# Nanobody recognition of an HxlR family regulator

The target was a bacterial DNA-binding transcriptional regulator of the HxlR family.

Target sequence: MGDRWSLLLVAVLGQRPYRYNELHRSIEGISQRMLTRTLRGLEVDGLVRREVFPTVPPSVEYSLTPLGRTLLEPVSALADWAVRHEAEINASRSRYER

Starting nanobody, numbered sequentially along the chain: QVQLQESGGGLVQAGGSLRLSCAASGTSSHIIAMGWYRQAPGKERELVAGINILGRKKYADSVKGRFTISRDNAKNTVYLQMNSLKPEDTAVYYCAVPVLGPESPYRYYRYWGQGTQVTVSS

Computed backbone of the complex, before any changes:
Amino acid sequence: MGDRWSLLLVAVLGQRPYRYNELHRSIEGISQRMLTRTLRGLEVDGLVRREVFPTVPPSVEYSLTPLGRTLLEPVSALADWAVRHEAEINASRSRYER
Amino acid sequence: QVQLQESGGGLVQAGGSLRLSCAASGTSSHIIAMGWYRQAPGKERELVAGINILGRKKYADSVKGRFTISRDNAKNTVYLQMNSLKPEDTAVYYCAVPVLGPESPYRYYRYWGQGTQVTVSS
């Protein structure tokens, strides 16, 4: 769980279950290859559940496991911190990005 | 990419109620967290109510007990129930959604709706 896509996917999946194409549309800039790789890694780590439903055609949904949901607290804390300090962070970045 | 549409504003007498809605749409949409902001003429935009990733809610002191934020994750919609409205609540109300950028785990970009006017007459 070392990249920004993993954290973003956890945050997105914390809201509700998603189908693959919904996730791809919801995360700007992620390729299908990267989305598939990231979801697989989260599933292997026991953080995301992949479920197949017997619809016609079959549908697949991704959701957080109970373990995956425990990550929402630290992810939310980081997001809250970033929003709270956004102006100061942006001011600092402006001094260096010239 | 994310488009936010506020609705539910209007003219109401003091003591009345309004319910604002903010629906996300476009080529890429989801609501992880959300804030309702307002801006009265000649004043800076201020946070009124927010809901974070965990669903925890916060409110400006001036609206506590009167306003309630809620979220329907299935519809990508956030609501603001405004009760006991006062003339000082008159403002354009905006919803805003922070979206995590690809550069870092803490770089967020805020997307704003066009705003909906709320006018509270005495």

All structures and binding effects described here were computed, not measured in a laboratory.

## CDR3 and the CDR1 edge

The first step was Pro98Val in the nanobody's CDR3, where proline lay against the target's Val83. Predicted binding was improved, and the substitution was kept. Valine preserved that contact, while the nanobody's Ile32 gained the target's Val75 and Ala79, and its Tyr106 left the target's Leu78. Removing the proline ring may have let the loops settle differently.

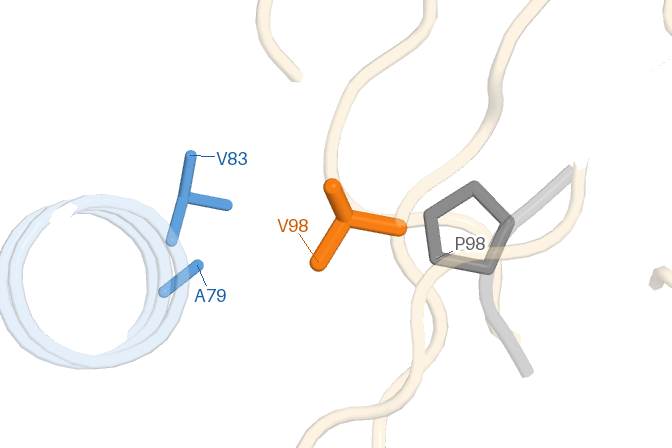
Pro98Val near the target's Ala79 and Val83, with the old side chain gray, the new one orange and target residues blue. In every panel, a dashed line is a polar contact in that particular model; only those that persist from model to model count as bonds in the text.

The second step combined Ser29Phe, Arg56His, Val98Leu and Arg110Asp. Ser29 in CDR1 had touched the target's Val12, Gln15 and Ser26, and Val98 its Val83. Arg56 in CDR2 and Arg110 in CDR3 had formed salt bridges with the target's Glu73 and Glu86, respectively. Predicted binding was greatly reduced, and the set was dropped. No reliable bound arrangement emerged. Losing both arginines beside acidic partners was a plausible cause, though not separable from the other changes.

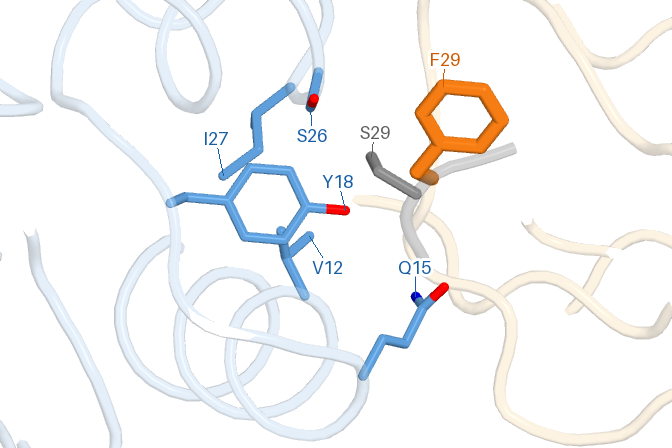
Ser29Phe beside the target's Val12, Gln15, Tyr18, Ser26 and Ile27.

His30Tyr replaced a CDR1 histidine resting on the target's Leu8 and Val12. It left predicted binding essentially unchanged and was not retained. Tyrosine held those contacts, reached the target's Ile27 and hydrogen-bonded to the backbone of its Ser26 and Glu28. A broader footprint here brought no evident benefit.

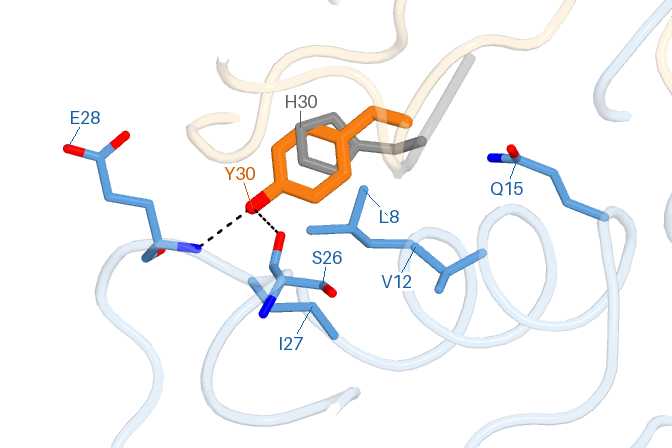
His30Tyr among the target's Leu8, Val12, Gln15, Ser26, Ile27 and Glu28.

Ser29Gly, Arg56Gly and Tyr109Phe came next. The serine had bordered the target's Val12, Gln15 and Ser26, the arginine had paired with its Glu73, and the CDR3 tyrosine had no lasting partner. Predicted binding was reduced, so all were discarded. The complex again could not be modelled with confidence. The missing salt bridge may have mattered, as may the flexibility that glycine brings.

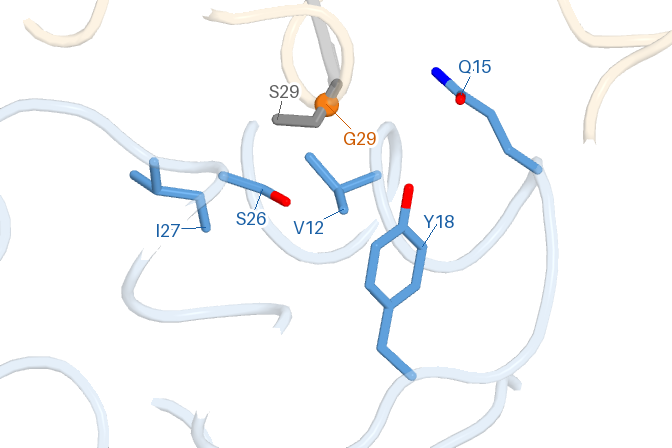
Ser29Gly near the target's Val12, Gln15, Tyr18, Ser26 and Ile27.

## The helical face around the target's Ser76 and Ala79

Ala33Asn altered a CDR1 alanine that made no consistent contact with the target. Predicted binding was improved, and this became the best design so far. Asparagine hydrogen-bonded to the target's Asp80. Its amide apparently had the reach and the hydrogen-bond donor that alanine lacked for engaging this carboxylate.

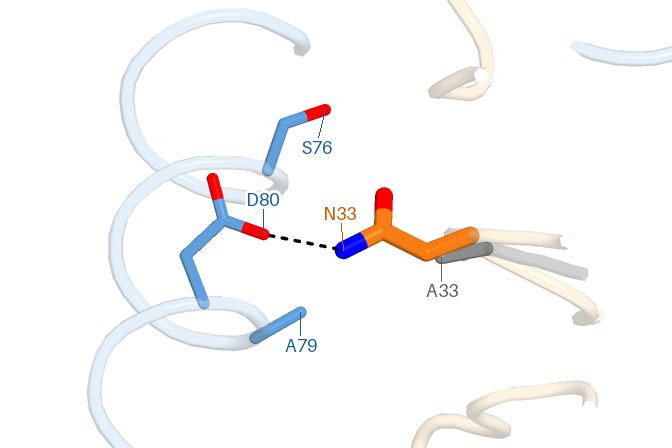
Ala33Asn facing the target's Ser76, Ala79 and Asp80.

The following step paired Leu54Ile in CDR2 with Leu100Thr in CDR3. Leu54 had rested on the target's Leu72 and Glu73, and Leu100 on its Leu7 and Leu8. With predicted binding reduced, both leucines stayed. Isoleucine kept the same partners, whereas threonine only grazed the target's Leu8. A short, polar side chain probably covered that hydrophobic patch poorly, although neither substitution was tested alone.

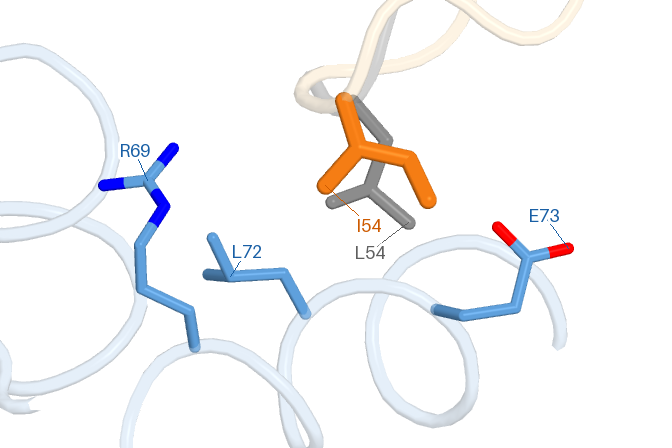
Leu54Ile next to the target's Arg69, Leu72 and Glu73.

Tyr108Phe removed the hydroxyl from a CDR3 ring that lay across the target's Leu78, Ala79 and Ala82 and hydrogen-bonded to the backbone of its Val75. Predicted binding was about the same, and tyrosine remained. Phenylalanine preserved the packing without the hydrogen bond, suggesting that the hydroxyl was dispensable.

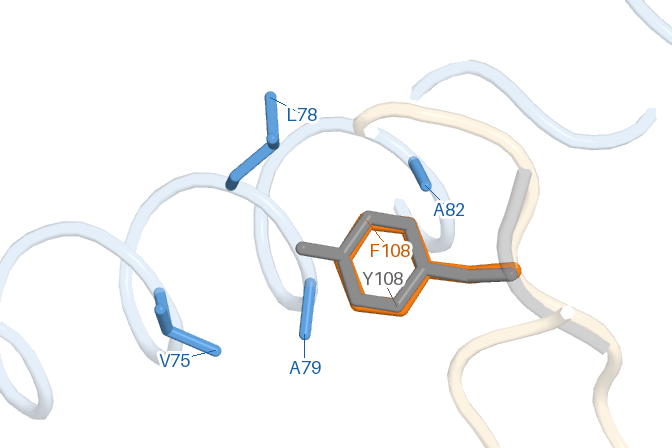
Tyr108Phe over the target's Val75, Leu78, Ala79 and Ala82.

Ser28Ile in CDR1 and Ser104His in CDR3 replaced serines with no persistent target contacts. The pair left predicted binding effectively unchanged and was set aside. Ile28 made a backbone hydrogen bond to the target's Gln15, and His104 touched its Arg4, while the nanobody's Pro105 lost the target's Leu7. These peripheral shifts seemed to add little overall.

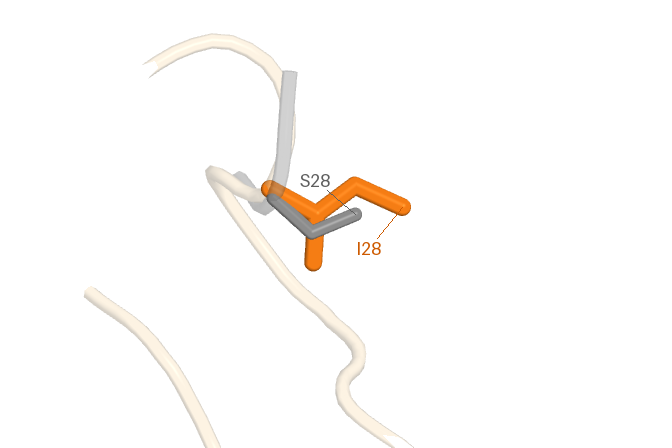
Ser28Ile, with no target residue near enough to be drawn.

Ile32Asn changed the CDR1 side chain seated on the target's Val75, Ser76 and Ala79. Predicted binding was reduced, and isoleucine was retained. Asparagine made only glancing contact with the target's Ala11, Val75 and Ala79. This largely nonpolar surface probably offered an amide little in return for shedding its water, unlike the polar site facing the nanobody's neighbouring position 33.

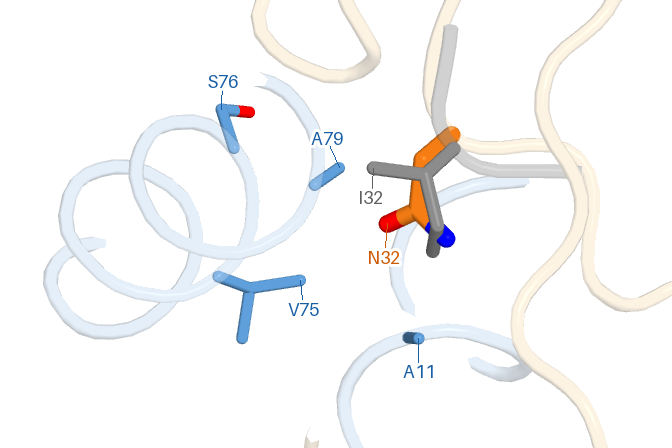
Ile32Asn beside the target's Ala11, Val75, Ser76 and Ala79.

## Along CDR3

Tyr106Phe and Arg110Ile were made together. The tyrosine had no steady partner, while the arginine touched the target's Val83 and formed a salt bridge with its Glu86. Predicted binding was improved, and both were carried forward. Phe106 met the target's Leu78, and Ile110 lay against its Ala82, Val83 and Glu86. The nanobody's Asn33 also gained contacts with the target's Ser76 and Ala79. Better nonpolar packing may have outweighed the lost salt bridge, which was evidently not essential, but the credit could not be divided.

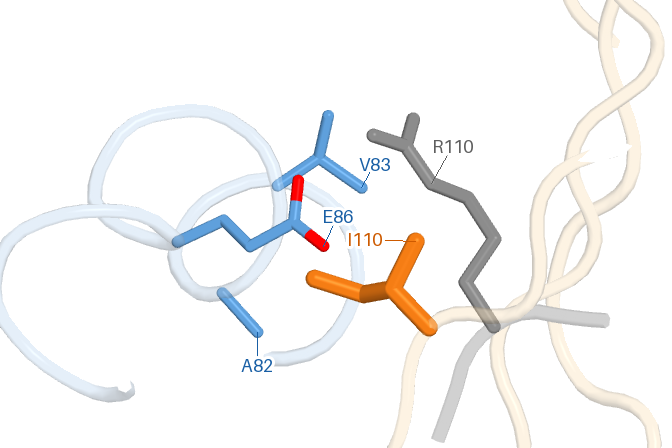
Arg110Ile near the target's Ala82, Val83 and Glu86.

Tyr109His exchanged a ring that had no regular contact with the target. Predicted binding was essentially unchanged, and the substitution was not kept. Histidine found no partner either, which probably explained the lack of effect.

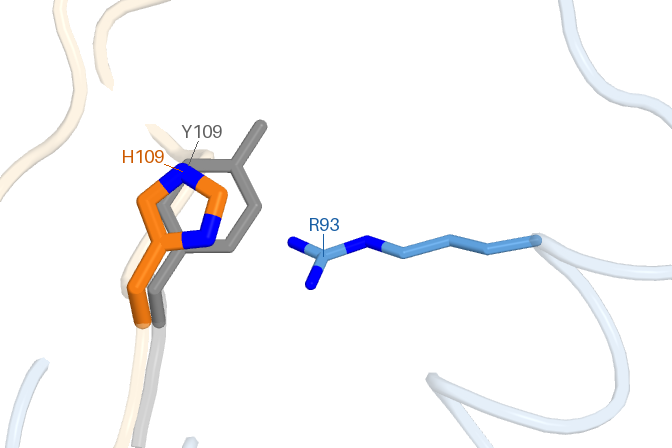
Tyr109His in the vicinity of the target's Arg93.

Leu100Tyr enlarged the side chain covering the target's Leu7 and Leu8. Predicted binding stayed at about the same level, so leucine remained. Tyrosine covered the same residues. Together with the earlier threonine variant, this suggested that the patch needed a sizeable hydrophobic surface but had no preference for a ring.

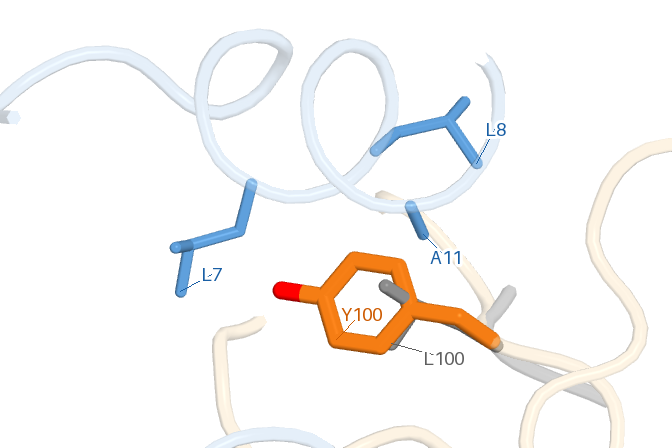
Leu100Tyr by the target's Leu7, Leu8 and Ala11.

Another step combined Arg56Tyr, Pro102Trp and Pro105Leu. Arg56 had paired with the target's Glu73. Pro102 had touched the target's Trp5 and made a backbone hydrogen bond to its Arg4, and Pro105 had rested on its Leu7. Predicted binding was reduced, and none was adopted. Tyr56 only brushed the target's Glu73, and Leu105 its Gly2 and Asp3. Trp102 kept the backbone bond but lay on the target's Leu8 and Ile27. The lost salt bridge was again a suspect, alongside altered loop geometry.

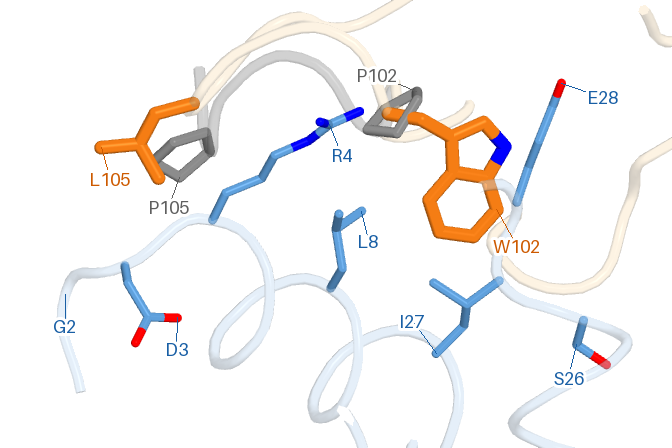
Pro102Trp and Pro105Leu near the target's Gly2, Asp3, Arg4, Leu8, Ser26, Ile27 and Glu28.

Pro102Gly alone then removed the proline that contacted the target's Arg4 and Trp5. This left predicted binding much as before, and proline stayed. Glycine lost the Trp5 contact but kept the hydrogen bond to Arg4. That bond used the nanobody's main chain, which likely explained its survival with such different side chains.

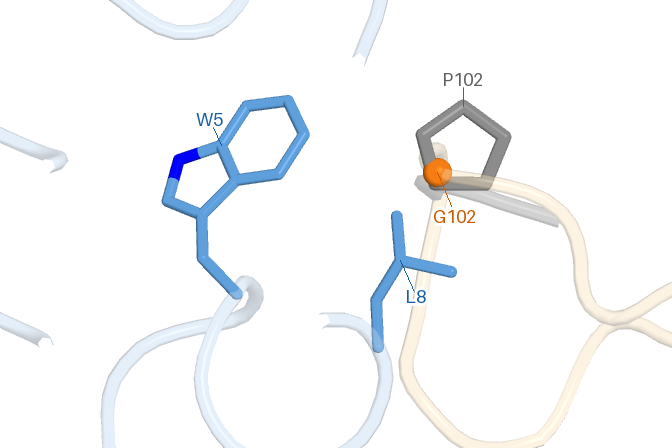
Pro102Gly near the target's Trp5 and Leu8.

Ser104Arg, Arg107Gln, Tyr108Phe and Tyr109Glu were introduced together. Ser104 and Tyr109 had lacked stable partners, Arg107 had sat near the target's likewise positive Arg93, and Tyr108 had covered its Leu78, Ala79 and Ala82. Predicted binding was improved, making this the best design so far. Glu109 formed a salt bridge with the target's Arg93, which Gln107 only skimmed. Phe108 kept its packing and added a backbone hydrogen bond to that arginine. Better charge matching was a likely reason, since Tyr108Phe alone had been neutral. However, Arg104 brought a new positive charge near the target's Arg93, and no single substitution could be credited.

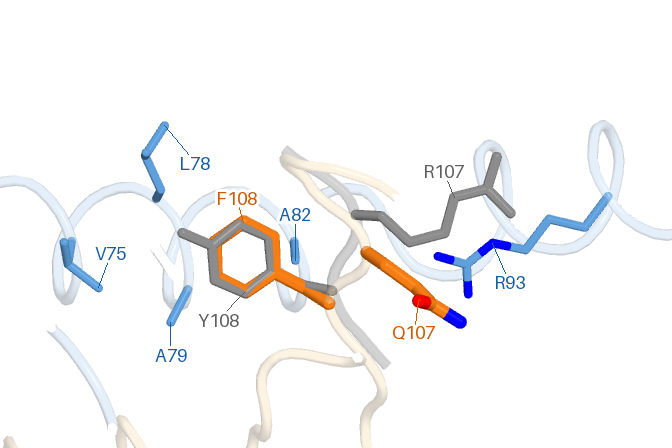
Tyr108Phe and Arg107Gln with the target's Val75, Leu78, Ala79, Ala82 and Arg93.

## The margins of CDR1 and CDR3

Ser29Leu and Met34Ser in CDR1 accompanied Phe106Leu in CDR3. By then Ser29 only grazed the target around Val12 and Ser26, Met34 made no sustained contact, and Phe106 rested on the target's Leu7 and Leu78. Predicted binding was improved, and all were kept. Neither Leu29 nor Ser34 engaged the target steadily, and Leu106 had only faint contact with the phenylalanine's former partners. The contacts did not explain the gain.

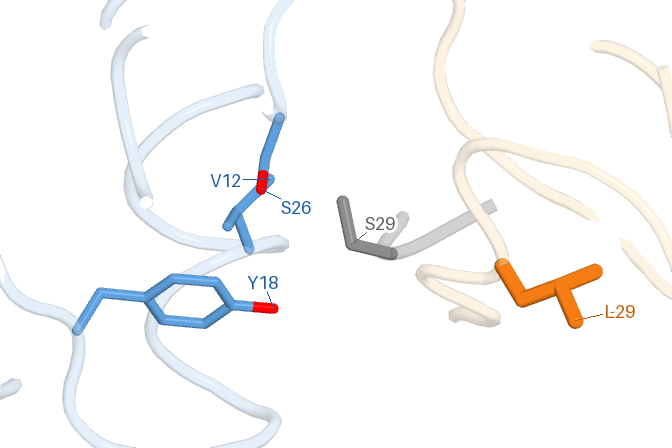
Ser29Leu near the target's Val12, Tyr18 and Ser26.

## The assembled interface

That step produced the best design overall, with a confidently modelled interface and predicted binding greatly improved over the start. It carried Ser29Leu, Ala33Asn, Met34Ser, Pro98Val, Ser104Arg, Tyr106Leu, Arg107Gln, Tyr108Phe, Tyr109Glu and Arg110Ile.

Final nanobody: QVQLQESGGGLVQAGGSLRLSCAASGTSLHIINSGWYRQAPGKERELVAGINILGRKKYADSVKGRFTISRDNAKNTVYLQMNSLKPEDTAVYYCAVVVLGPERPLQFEIYWGQGTQVTVSS

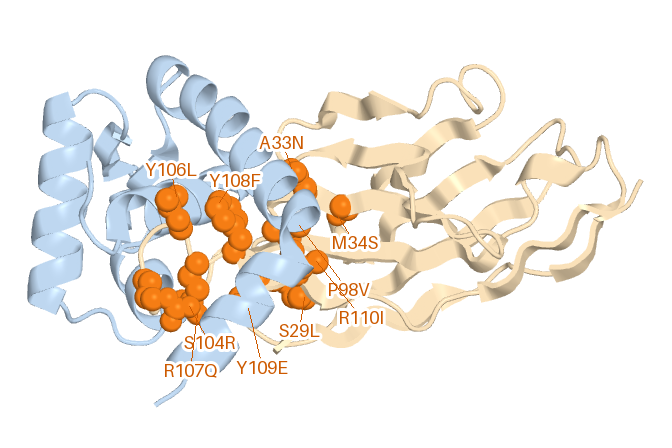
The whole final complex, with the target pale blue, the nanobody pale orange and side chains that differ from the start shown as orange spheres.

## What the target asked of a binder

The predictions favored hydrophobic cover along the target's helices. The nanobody's Ile32 sat on the target's Val75 and Ala79, an aromatic ring at 108 on its Leu78, Ala79 and Ala82, and Ile110 on its Ala82 and Val83. Leucine or tyrosine at nanobody position 100 suited the target's Leu7 and Leu8, Leu54 covered its Leu72, and valine was preferred to proline at 98.

Polar groups were favored where they met a specific partner: the nanobody's Asn33 at the target's Ser76 and Asp80, Arg56 at its Glu73, and probably Glu109 at its Arg93. Every variant lacking Arg56 had reduced predicted binding, though each carried other substitutions too.

The predictions argued against a small polar residue at nanobody position 32, and less certainly against one at 100 or against giving up Arg56. Extra contacts alone, as at positions 28 and 30, brought no advantage. The favored binder kept the nonpolar patches covered and placed hydrogen bonds and opposite charges around them.